# Mutating a minibinder against an ant glutathione peroxidase

The target is a glutathione peroxidase from ants (Formicidae): MRIIKFMLPTGFVYLVRNFAVAATMSGNKDYKSANSIYDFTATSIKGEEVPLSNYKGHVCLIVNVASKCGLTATNYKELNELYDEYAESKGLRILAFPCNQFNGQEPGNSEEICSFADRQKVKFDLFEKIDVNGDNTHPLWAYLKKEQGGILGNFIKWNFTKFIVNKEGKVVERHGPNVDPHKLKGSLEKYF

The starting design is a 63-residue minibinder: MTKEEVIKRVIELFKEKGFDISKKEKILEEIWEIIKDDIAKSDDPEKLLRVIVKYWAEDYLQQ

A model of the two together, with the target as the first chain:
Amino acid sequence: MRIIKFMLPTGFVYLVRNFAVAATMSGNKDYKSANSIYDFTATSIKGEEVPLSNYKGHVCLIVNVASKCGLTATNYKELNELYDEYAESKGLRILAFPCNQFNGQEPGNSEEICSFADRQKVKFDLFEKIDVNGDNTHPLWAYLKKEQGGILGNFIKWNFTKFIVNKEGKVVERHGPNVDPHKLKGSLEKYF
Amino acid sequence: MTKEEVIKRVIELFKEKGFDISKKEKILEEIWEIIKDDIAKSDDPEKLLRVIVKYWAEDYLQQ
């Protein structure tokens, strides 16, 4: 019985088990009670666990990305340009999440994705590849979708969907893939 | 595929899922703008169109 094995109550083992269970239980079920993106953790492209409370006080632009999409070149170029313009001057952070769910356009492993990002001279934050729709949706993305629905519903519709998060970790806007990053300047300016 | 052929096929695929979007010009234009470059390069445009329609139709809301 694997569940009973998790319930063996030694002091230190119990604490480690509860932390691991809490991290596992922070999936789709926990997102309904979250107050901000700061209630979540995500894994960087390098495999490091990143508590999103590290982004407190920063306006964040959160985007699902793919390296083999027709939208890729424009989005990566313009995301870099937004970062160059606002990261130091206004504290902008950009959190990019690779996702392979839309026509298989992010097929690579972490090393291949990181190599692509290096060739694009990416300066913003890149995370591990995740799901944004379906049963295995990353908890942050379940929260984002709950907080800001799209035009035809909450599901992420394609690569390069954008969410704007204010300096208090609240999801304030959602923009579809057809909105190029430069078009977001006016929206971002509202929250710096 | 031409823009007109893509839009016609998208409308048909939405109808297969029970939605009539033939008069939703802004939505049809948005779908075209999102996929037009991928359609031009695709070995299987029908698969691409079914994929985008799947995600757009599953939570469809009228505007």
């Amino acid at each position: 019985m694997r569940i009973i094995k998790f319930m063996l109550p030694t002091g230190f083992v119990y604490l480690v088990r509860n932390f691991a269970v809490a991290a596992t239980m922070s999936g789709n079920k926990d997102y309904k009670s979250a107050n901000s993106i700061y209630d979540f953790t995500a894994t960087s492209i390098k495999g490091e666990e990143v508590p999103l409370s590290n982004y407190k006080g920063h306006v964040c632009l959160i985007v699902n990305v793919a390296s083999k999409c027709g939208l890729t070149a424009t989005n990566y170029k313009e995301l870099n340009e937004l970062y160059d313009e606002y990261a130091e001057s206004k504290g902008l952070r950009i959190l990019a999440f690779p996702c392979n769910q839309f026509n298989g356009q992010e097929p690579g492993n972490s090393e291949e994705i990181c190599s692509f990002a290096d060739r694009q001279k990416v300066k913003f934050d890149l995370f591990e590849k995740i799901d944004v729709n379906g049963d295995n949706t990353h908890p942050l993305w379940a929260y984002l979708k709950k907080e800001q629905g799209g035009i035809l519903g909450n599901f992420i519709k394609w690569n390069f969907t954008k969410f704007i998060v204010n300096k208090e970790g609240k999801v304030v806007e959602r923009h579809g893939p057809n909105v190029d990053p430069h078009k977001l300047k006016g929206s971002l300016e509202k929250y710096f | 595929m031409t823009k007109e052929e893509v839009i016609k096929r998208v409308i048909e695929l939405f109808k297969e899922k029970g939605f009539d979007i033939s008069k939703k010009e802004k939505i049809l234009e948005e779908i075209w703008e999102i996929i037009k470059d991928d359609i031009a390069k695709s070995d299987d445009p029908e698969k691409l169109l079914r994929v985008i329609v799947k995600y757009w139709a599953e939570d469809y809301l009228q505007q």

The site on the target is almost all loop. It takes in Lys68 to Gly70 and the helical Leu71, then Gln101 to Asn103, Gln105, Asn133, the stretch from Ile151 to Trp158, and Pro177 and Asn178. The binder meets it with its second and third helices, and every residue below with a number up to 63 is the binder's. All structures here are predicted, and the verdicts on binding come from assessing those models, with nothing measured. Each candidate adds one mutation to the running best, which at first is the starting design.

1. Trp56, on the binder's third helix, lies against the target's Leu152 and Lys157 and hydrogen-bonds to the Lys157 backbone. Is the W56Y variant a tighter or a looser binder? Tighter, by prediction, so it becomes the running best. Tyrosine keeps both neighbors but gives up the hydrogen bond. The smaller ring may sit more comfortably, though the contacts alone don't explain the gain.

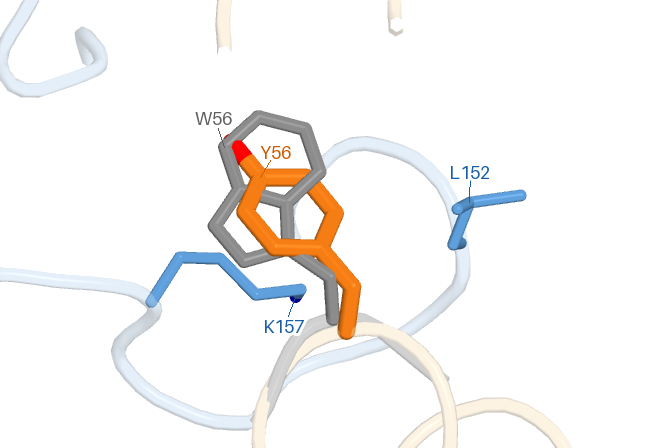
W56Y beside Leu152 and Lys157, with the old side chain in gray, the new one in orange and the target's residues in blue. Only one of the repeated predictions is pictured each time, with dashes for its possible hydrogen bonds; some don't hold up in repeat predictions, and the text doesn't count them.

2. Val51, also on the third helix, touches the target's Trp158. How would the binder fare with V51S? Likely better, and the mutation is kept. Serine still meets Trp158 and now nestles against Asn103, hydrogen-bonding to its backbone. The binder's Lys47 also gains a hydrogen bond to Asn103, and Tyr55 reaches Phe155. A small hydroxyl side chain seems well suited to approaching this loop's polar backbone.

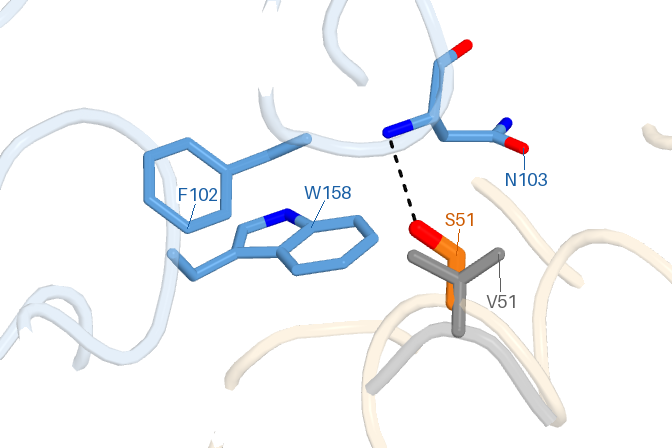
V51S with the target's Phe102, Asn103 and Trp158.

3. Asp59, late in the third helix, hydrogen-bonds to the target's backbone at Gly153, Asn154 and Phe155, touches Leu152 and forms a salt bridge with Lys157. Which way does affinity move with D59E? Downward in the model, so Asp59 stays. Glutamate brushes Lys157 without the salt bridge and keeps only the backbone bond to Phe155. The charge is unchanged, so the extra methylene probably puts the carboxylate out of register with the loop.

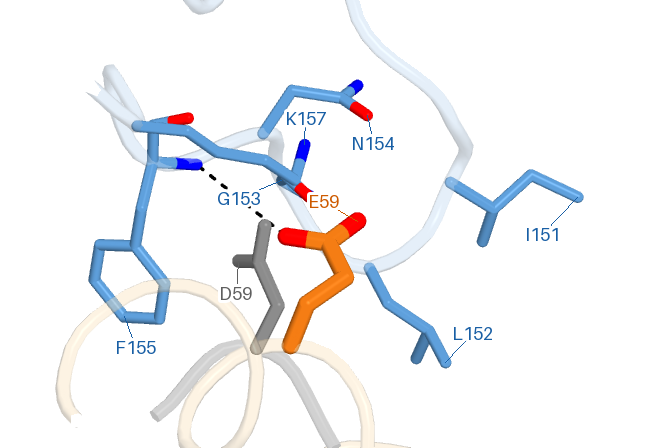
D59E beside the target's Ile151 to Phe155 and Lys157.

4. Ser51 sits against the target's Asn103 and Trp158, bonded to the Asn103 backbone. Does binding rise after S51F? No, it is predicted to fall sharply. The ring adds contact with Phe102, but the backbone bond goes, as do the links from Lys47 to Asn103 and from Tyr55 to Phe155. Extra hydrophobic surface appears to be a poor trade for that close polar fit.

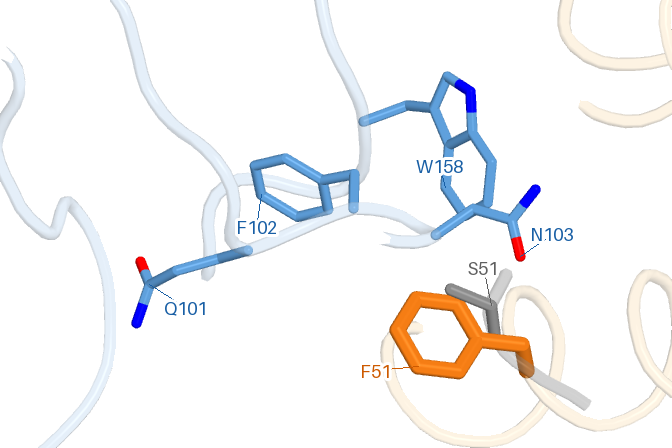
S51F with the target's Gln101, Phe102, Asn103 and Trp158.

5. Tyr60, near the end of the third helix, only grazes the target's Leu152. Does Y60L impair binding? No, it improves predicted binding and joins the running best. Leucine settles against Leu152, and the binder's Tyr56 picks up Ile151, although Asp59 lies less snugly against Lys157. A compact aliphatic side chain plausibly fits this hydrophobic patch better than a long phenol does.

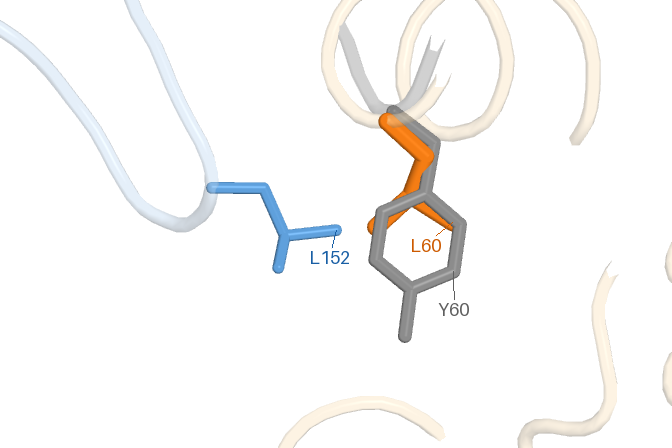
Y60L next to the target's Leu152.

6. Glu58, on the third helix, rests against the target's Phe155. Does E58F make a tighter or a looser binder? Neither: computed affinity roughly matches the running best, which stands. Phenylalanine touches the same residue and nothing new, so offering Phe155 an aromatic partner here brings no evident reward.

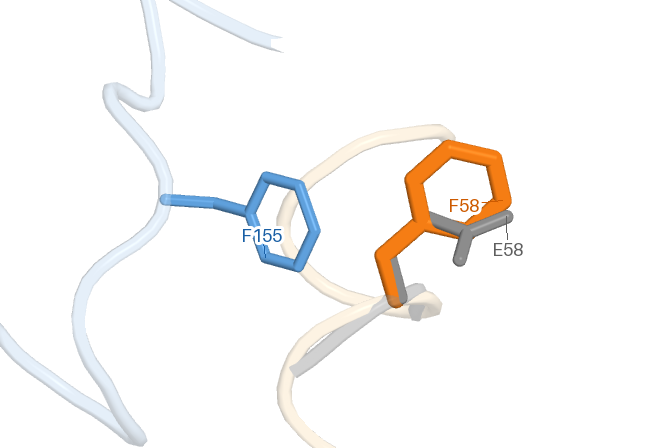
E58F next to the target's Phe155.

7. Leu48, early in the third helix, contacts the target's Asn103 and Trp158. How would the binder do with L48T? Probably about as well, so leucine stays. Threonine still touches Trp158 and hydrogen-bonds to Asn103. The new polar contact may simply offset the hydrophobic surface given up.

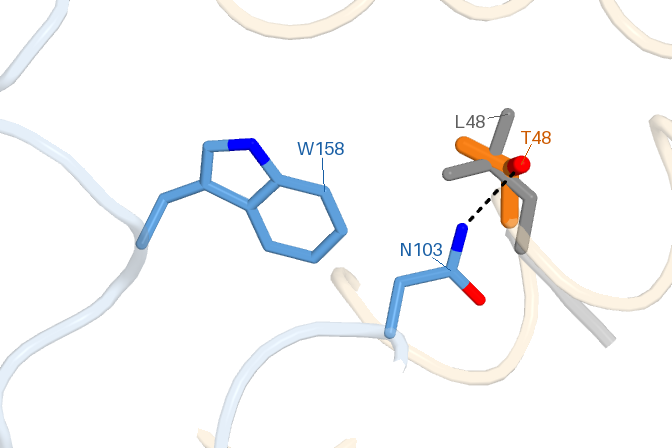
L48T with the target's Asn103 and Trp158.

8. Ile52, on the third helix, leans on the target's Trp158. Where does affinity go with I52W? Steeply down, the model says, and the candidate is dropped. Tryptophan also meets Trp158, and Tyr55 gains Gln101, but Asp59 loses its contact with Leu152 and its bond to the Gly153 backbone. The bulky indole probably shifts the helix, with consequences two turns away.

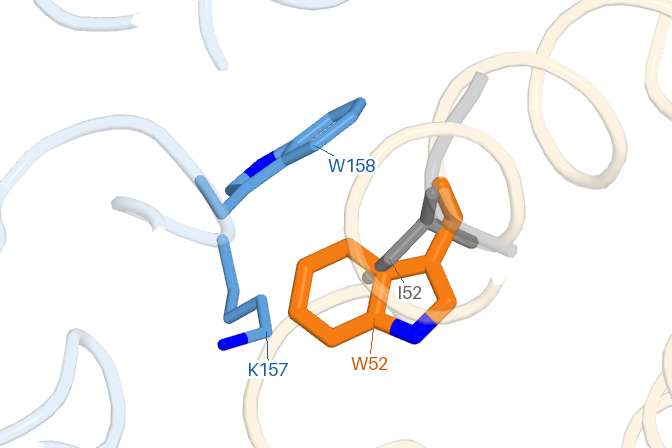
I52W with the target's Lys157 and Trp158.

9. Ile27, on the second helix, touches the target's Ile151 and Leu152. Does binding rise with I27L? No, the prediction stays flat, and isoleucine remains. Leucine keeps Leu152 and lets go of Ile151, which suggests that the exact branching of this hydrophobic side chain matters little.

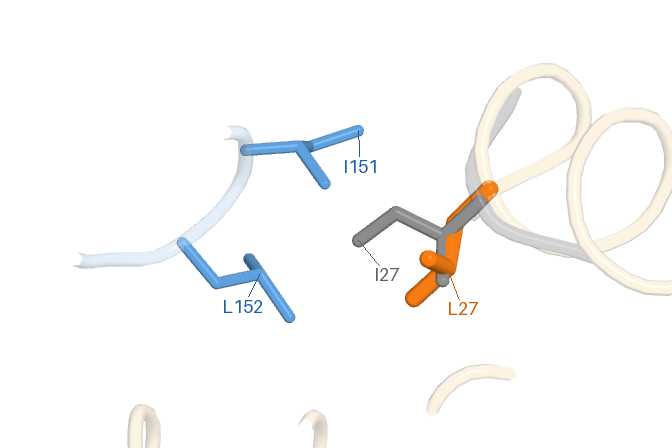
I27L beside the target's Ile151 and Leu152.

10. Glu33, on the second helix, is only just within reach of the target's Leu71 and Asn178. Does E33D harm binding? No, modelled binding is left intact, and the running best is unchanged. Aspartate is just as marginal a contact, so shortening an acid at the rim seems to have little to disturb.

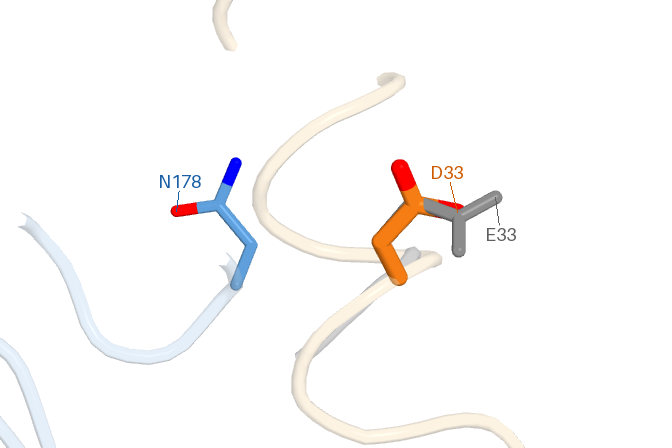
E33D near the target's Asn178.

11. The binder's Glu58 has Phe155 as its partner on the target. Is the E58L variant tighter or looser? Neither, by prediction, and glutamate stays. Leucine keeps the Phe155 contact. With acidic, aromatic and aliphatic residues all performing alike, this position looks indifferent to chemistry.

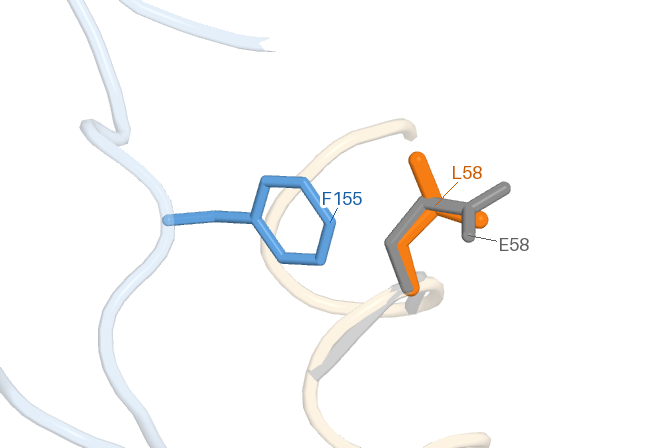
E58L next to the target's Phe155.

12. Ser51 offers its hydroxyl to the target's Asn103 backbone and also touches Trp158. How would the binder fare carrying S51I? Likely far worse, so serine is retained. Isoleucine touches both residues but cannot make that hydrogen bond, and again Lys47 loses Asn103 and Tyr55 loses Phe155. An aliphatic side chain seems to misfit here much as the ring does.

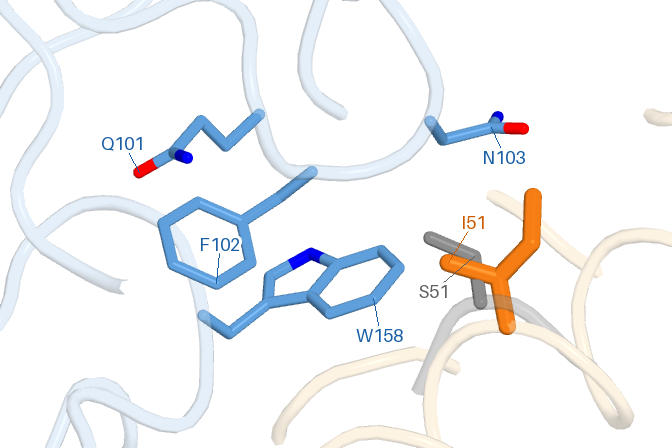
S51I with the target's Gln101, Phe102, Asn103 and Trp158.

13. Asp38, on the second helix, hydrogen-bonds to the target's Gln105 and the Gly70 backbone. Which direction does affinity take with D38H? Downward, as computed, so Asp38 stays. Histidine merely rests against Gly70, while the binder's Ile35 slips off Trp158 and Asp37 off Gly70. The compact carboxylate probably secures this end of the helix in a way the imidazole cannot.

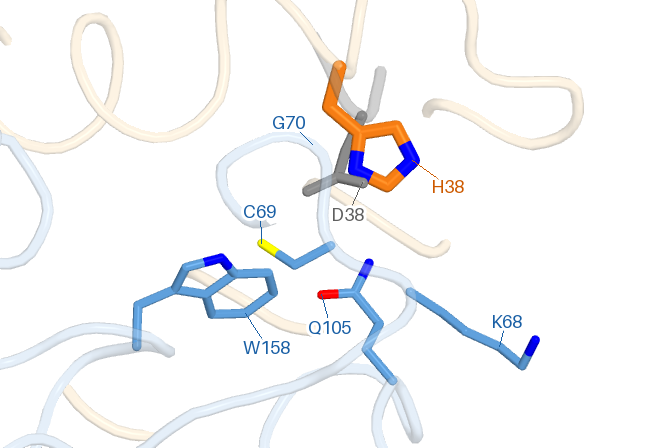
D38H with the target's Lys68, Cys69, Gly70, Gln105 and Trp158.

14. Asp59 engages the target's backbone from Gly153 to Phe155 and pairs with Lys157. Does binding go up after D59F? No, a large fall is predicted. Phenylalanine lies against Asn154, Phe155 and Lys157 with none of those polar bonds. The binder's Glu30 takes over the salt bridge and Gln62 bonds to the Asn154 backbone, but Ile27 and Ile35 lose their hydrophobic partners. Together with D59E, this suggests that the loop needs both aspartate's carboxylate and its short reach.

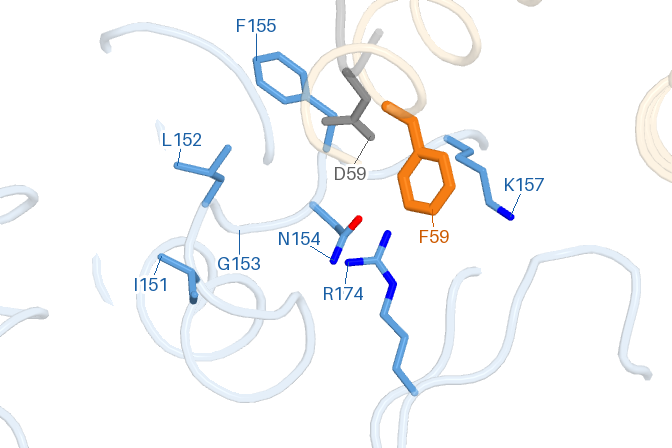
D59F with the target's Ile151 to Phe155, Lys157 and Arg174.

15. Ser51 lies between the target's Trp158 and Asn103, hydrogen-bonded to the latter's backbone. Does S51L impair binding? Yes, severely in the model. Leucine keeps both neighbors without the bond, and Lys47 again loses Asn103. Tyr55 leaves Asn133 for Trp158 and the Gln101 backbone, while Tyr56 loses Ile151. Every hydrophobic residue tried here trails serine, though size and the missing hydroxyl can't be separated as causes.

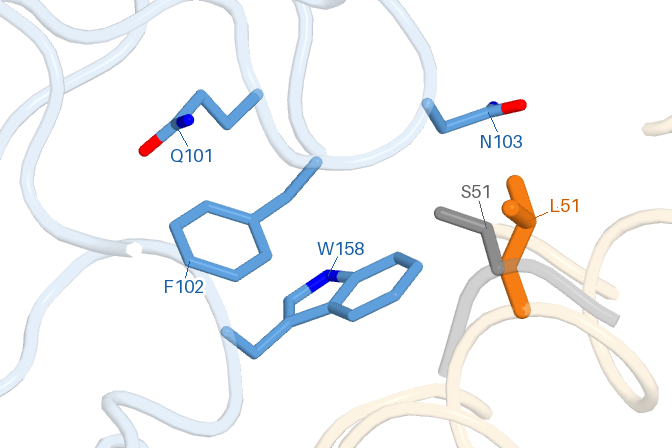
S51L with the target's Gln101, Phe102, Asn103 and Trp158.

16. Ile34, on the second helix, contacts the target's Trp158, Pro177 and Asn178. Does I34Q bind more tightly or more loosely? Neither: predicted affinity is about level, and isoleucine stays. Glutamine keeps Trp158 and Pro177 and adds a hydrogen bond with Asn178 that involves backbone. Its methylenes presumably stand in for isoleucine while the polar neighbor accommodates its amide.

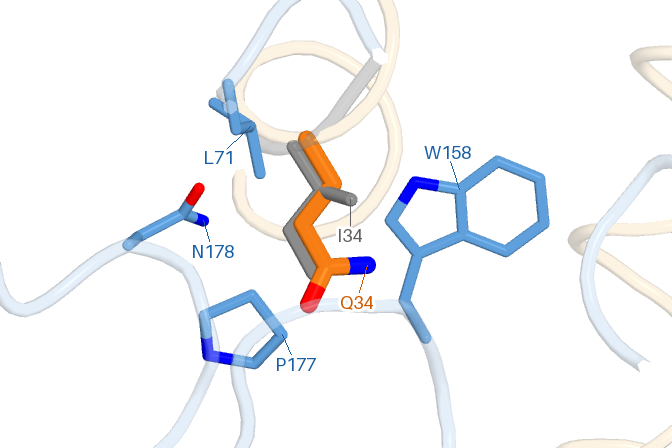
I34Q with the target's Leu71, Trp158, Pro177 and Asn178.

17. Tyr55, midway along the third helix, touches the target's Phe102, Asn133, Phe155 and Lys157. How would the binder manage with Y55Q? Likely much worse, so tyrosine is kept. Glutamine holds Phe102 and Lys157 and finds Trp158, but gives up Asn133 and Phe155. Lys47 loses Asn103 too, and Tyr56 loses Ile151. The broad ring probably bridges these separate loops better than a slim, flexible chain can.

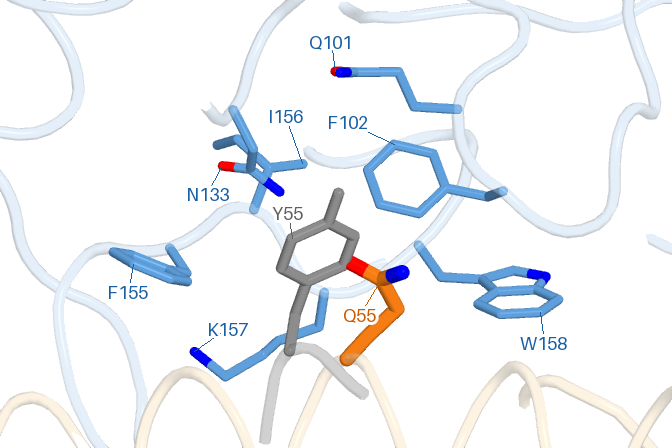
Y55Q amid the target's Gln101, Phe102, Asn133 and Phe155 to Trp158.

18. Lys47, early in the third helix, hydrogen-bonds to the target's Asn103. Which way does affinity move with K47N? Nowhere much, by prediction, and lysine stays. Asparagine bonds to Asn103 as well, so the positive charge appears dispensable.

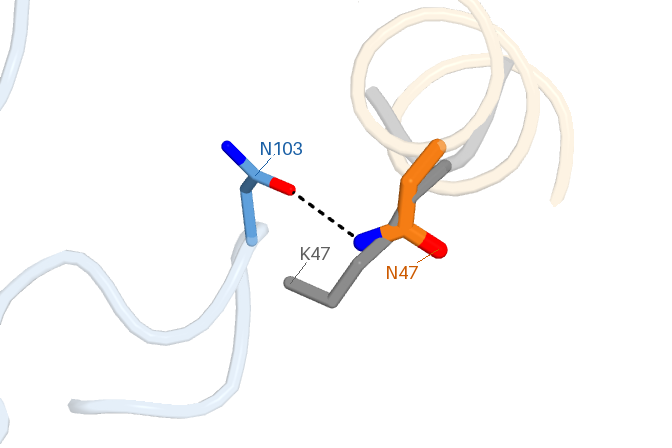
K47N next to the target's Asn103.

The best design overall carries W56Y, V51S and Y60L. It is predicted to bind far better than the starting design, and its interface is modelled with confidence.

Its sequence is: MTKEEVIKRVIELFKEKGFDISKKEKILEEIWEIIKDDIAKSDDPEKLLRSIVKYYAEDLLQQ

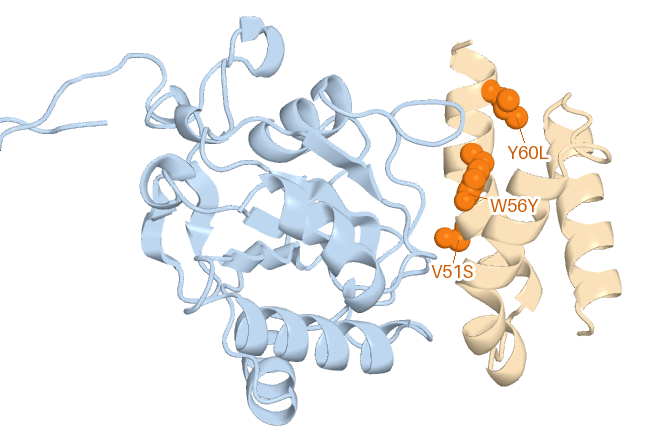
The whole final complex, with the target in pale blue, the binder in pale orange and the side chains that differ from the start as orange spheres.

For this target, the predictions favor short polar side chains where the binder meets loop backbone: Ser51 at Asn103, Asp59 at Gly153 to Phe155 and Lys157, and Asp38 at Gly70 and Gln105. Between them, they favor the aromatic Tyr55 to span Phe102, Asn133 and Phe155, the modestly sized Ile52 against Trp158, and Tyr56 and Leu60 on the Ile151 and Leu152 patch. Binder positions 27, 33, 34, 47, 48 and 58 tolerate the substitutions tried. The changes to avoid, on these models, are hydrophobic bulk at 51, a very large ring at 52, loss of the ring at 55, and longer or ringed replacements for the aspartates at 38 and 59.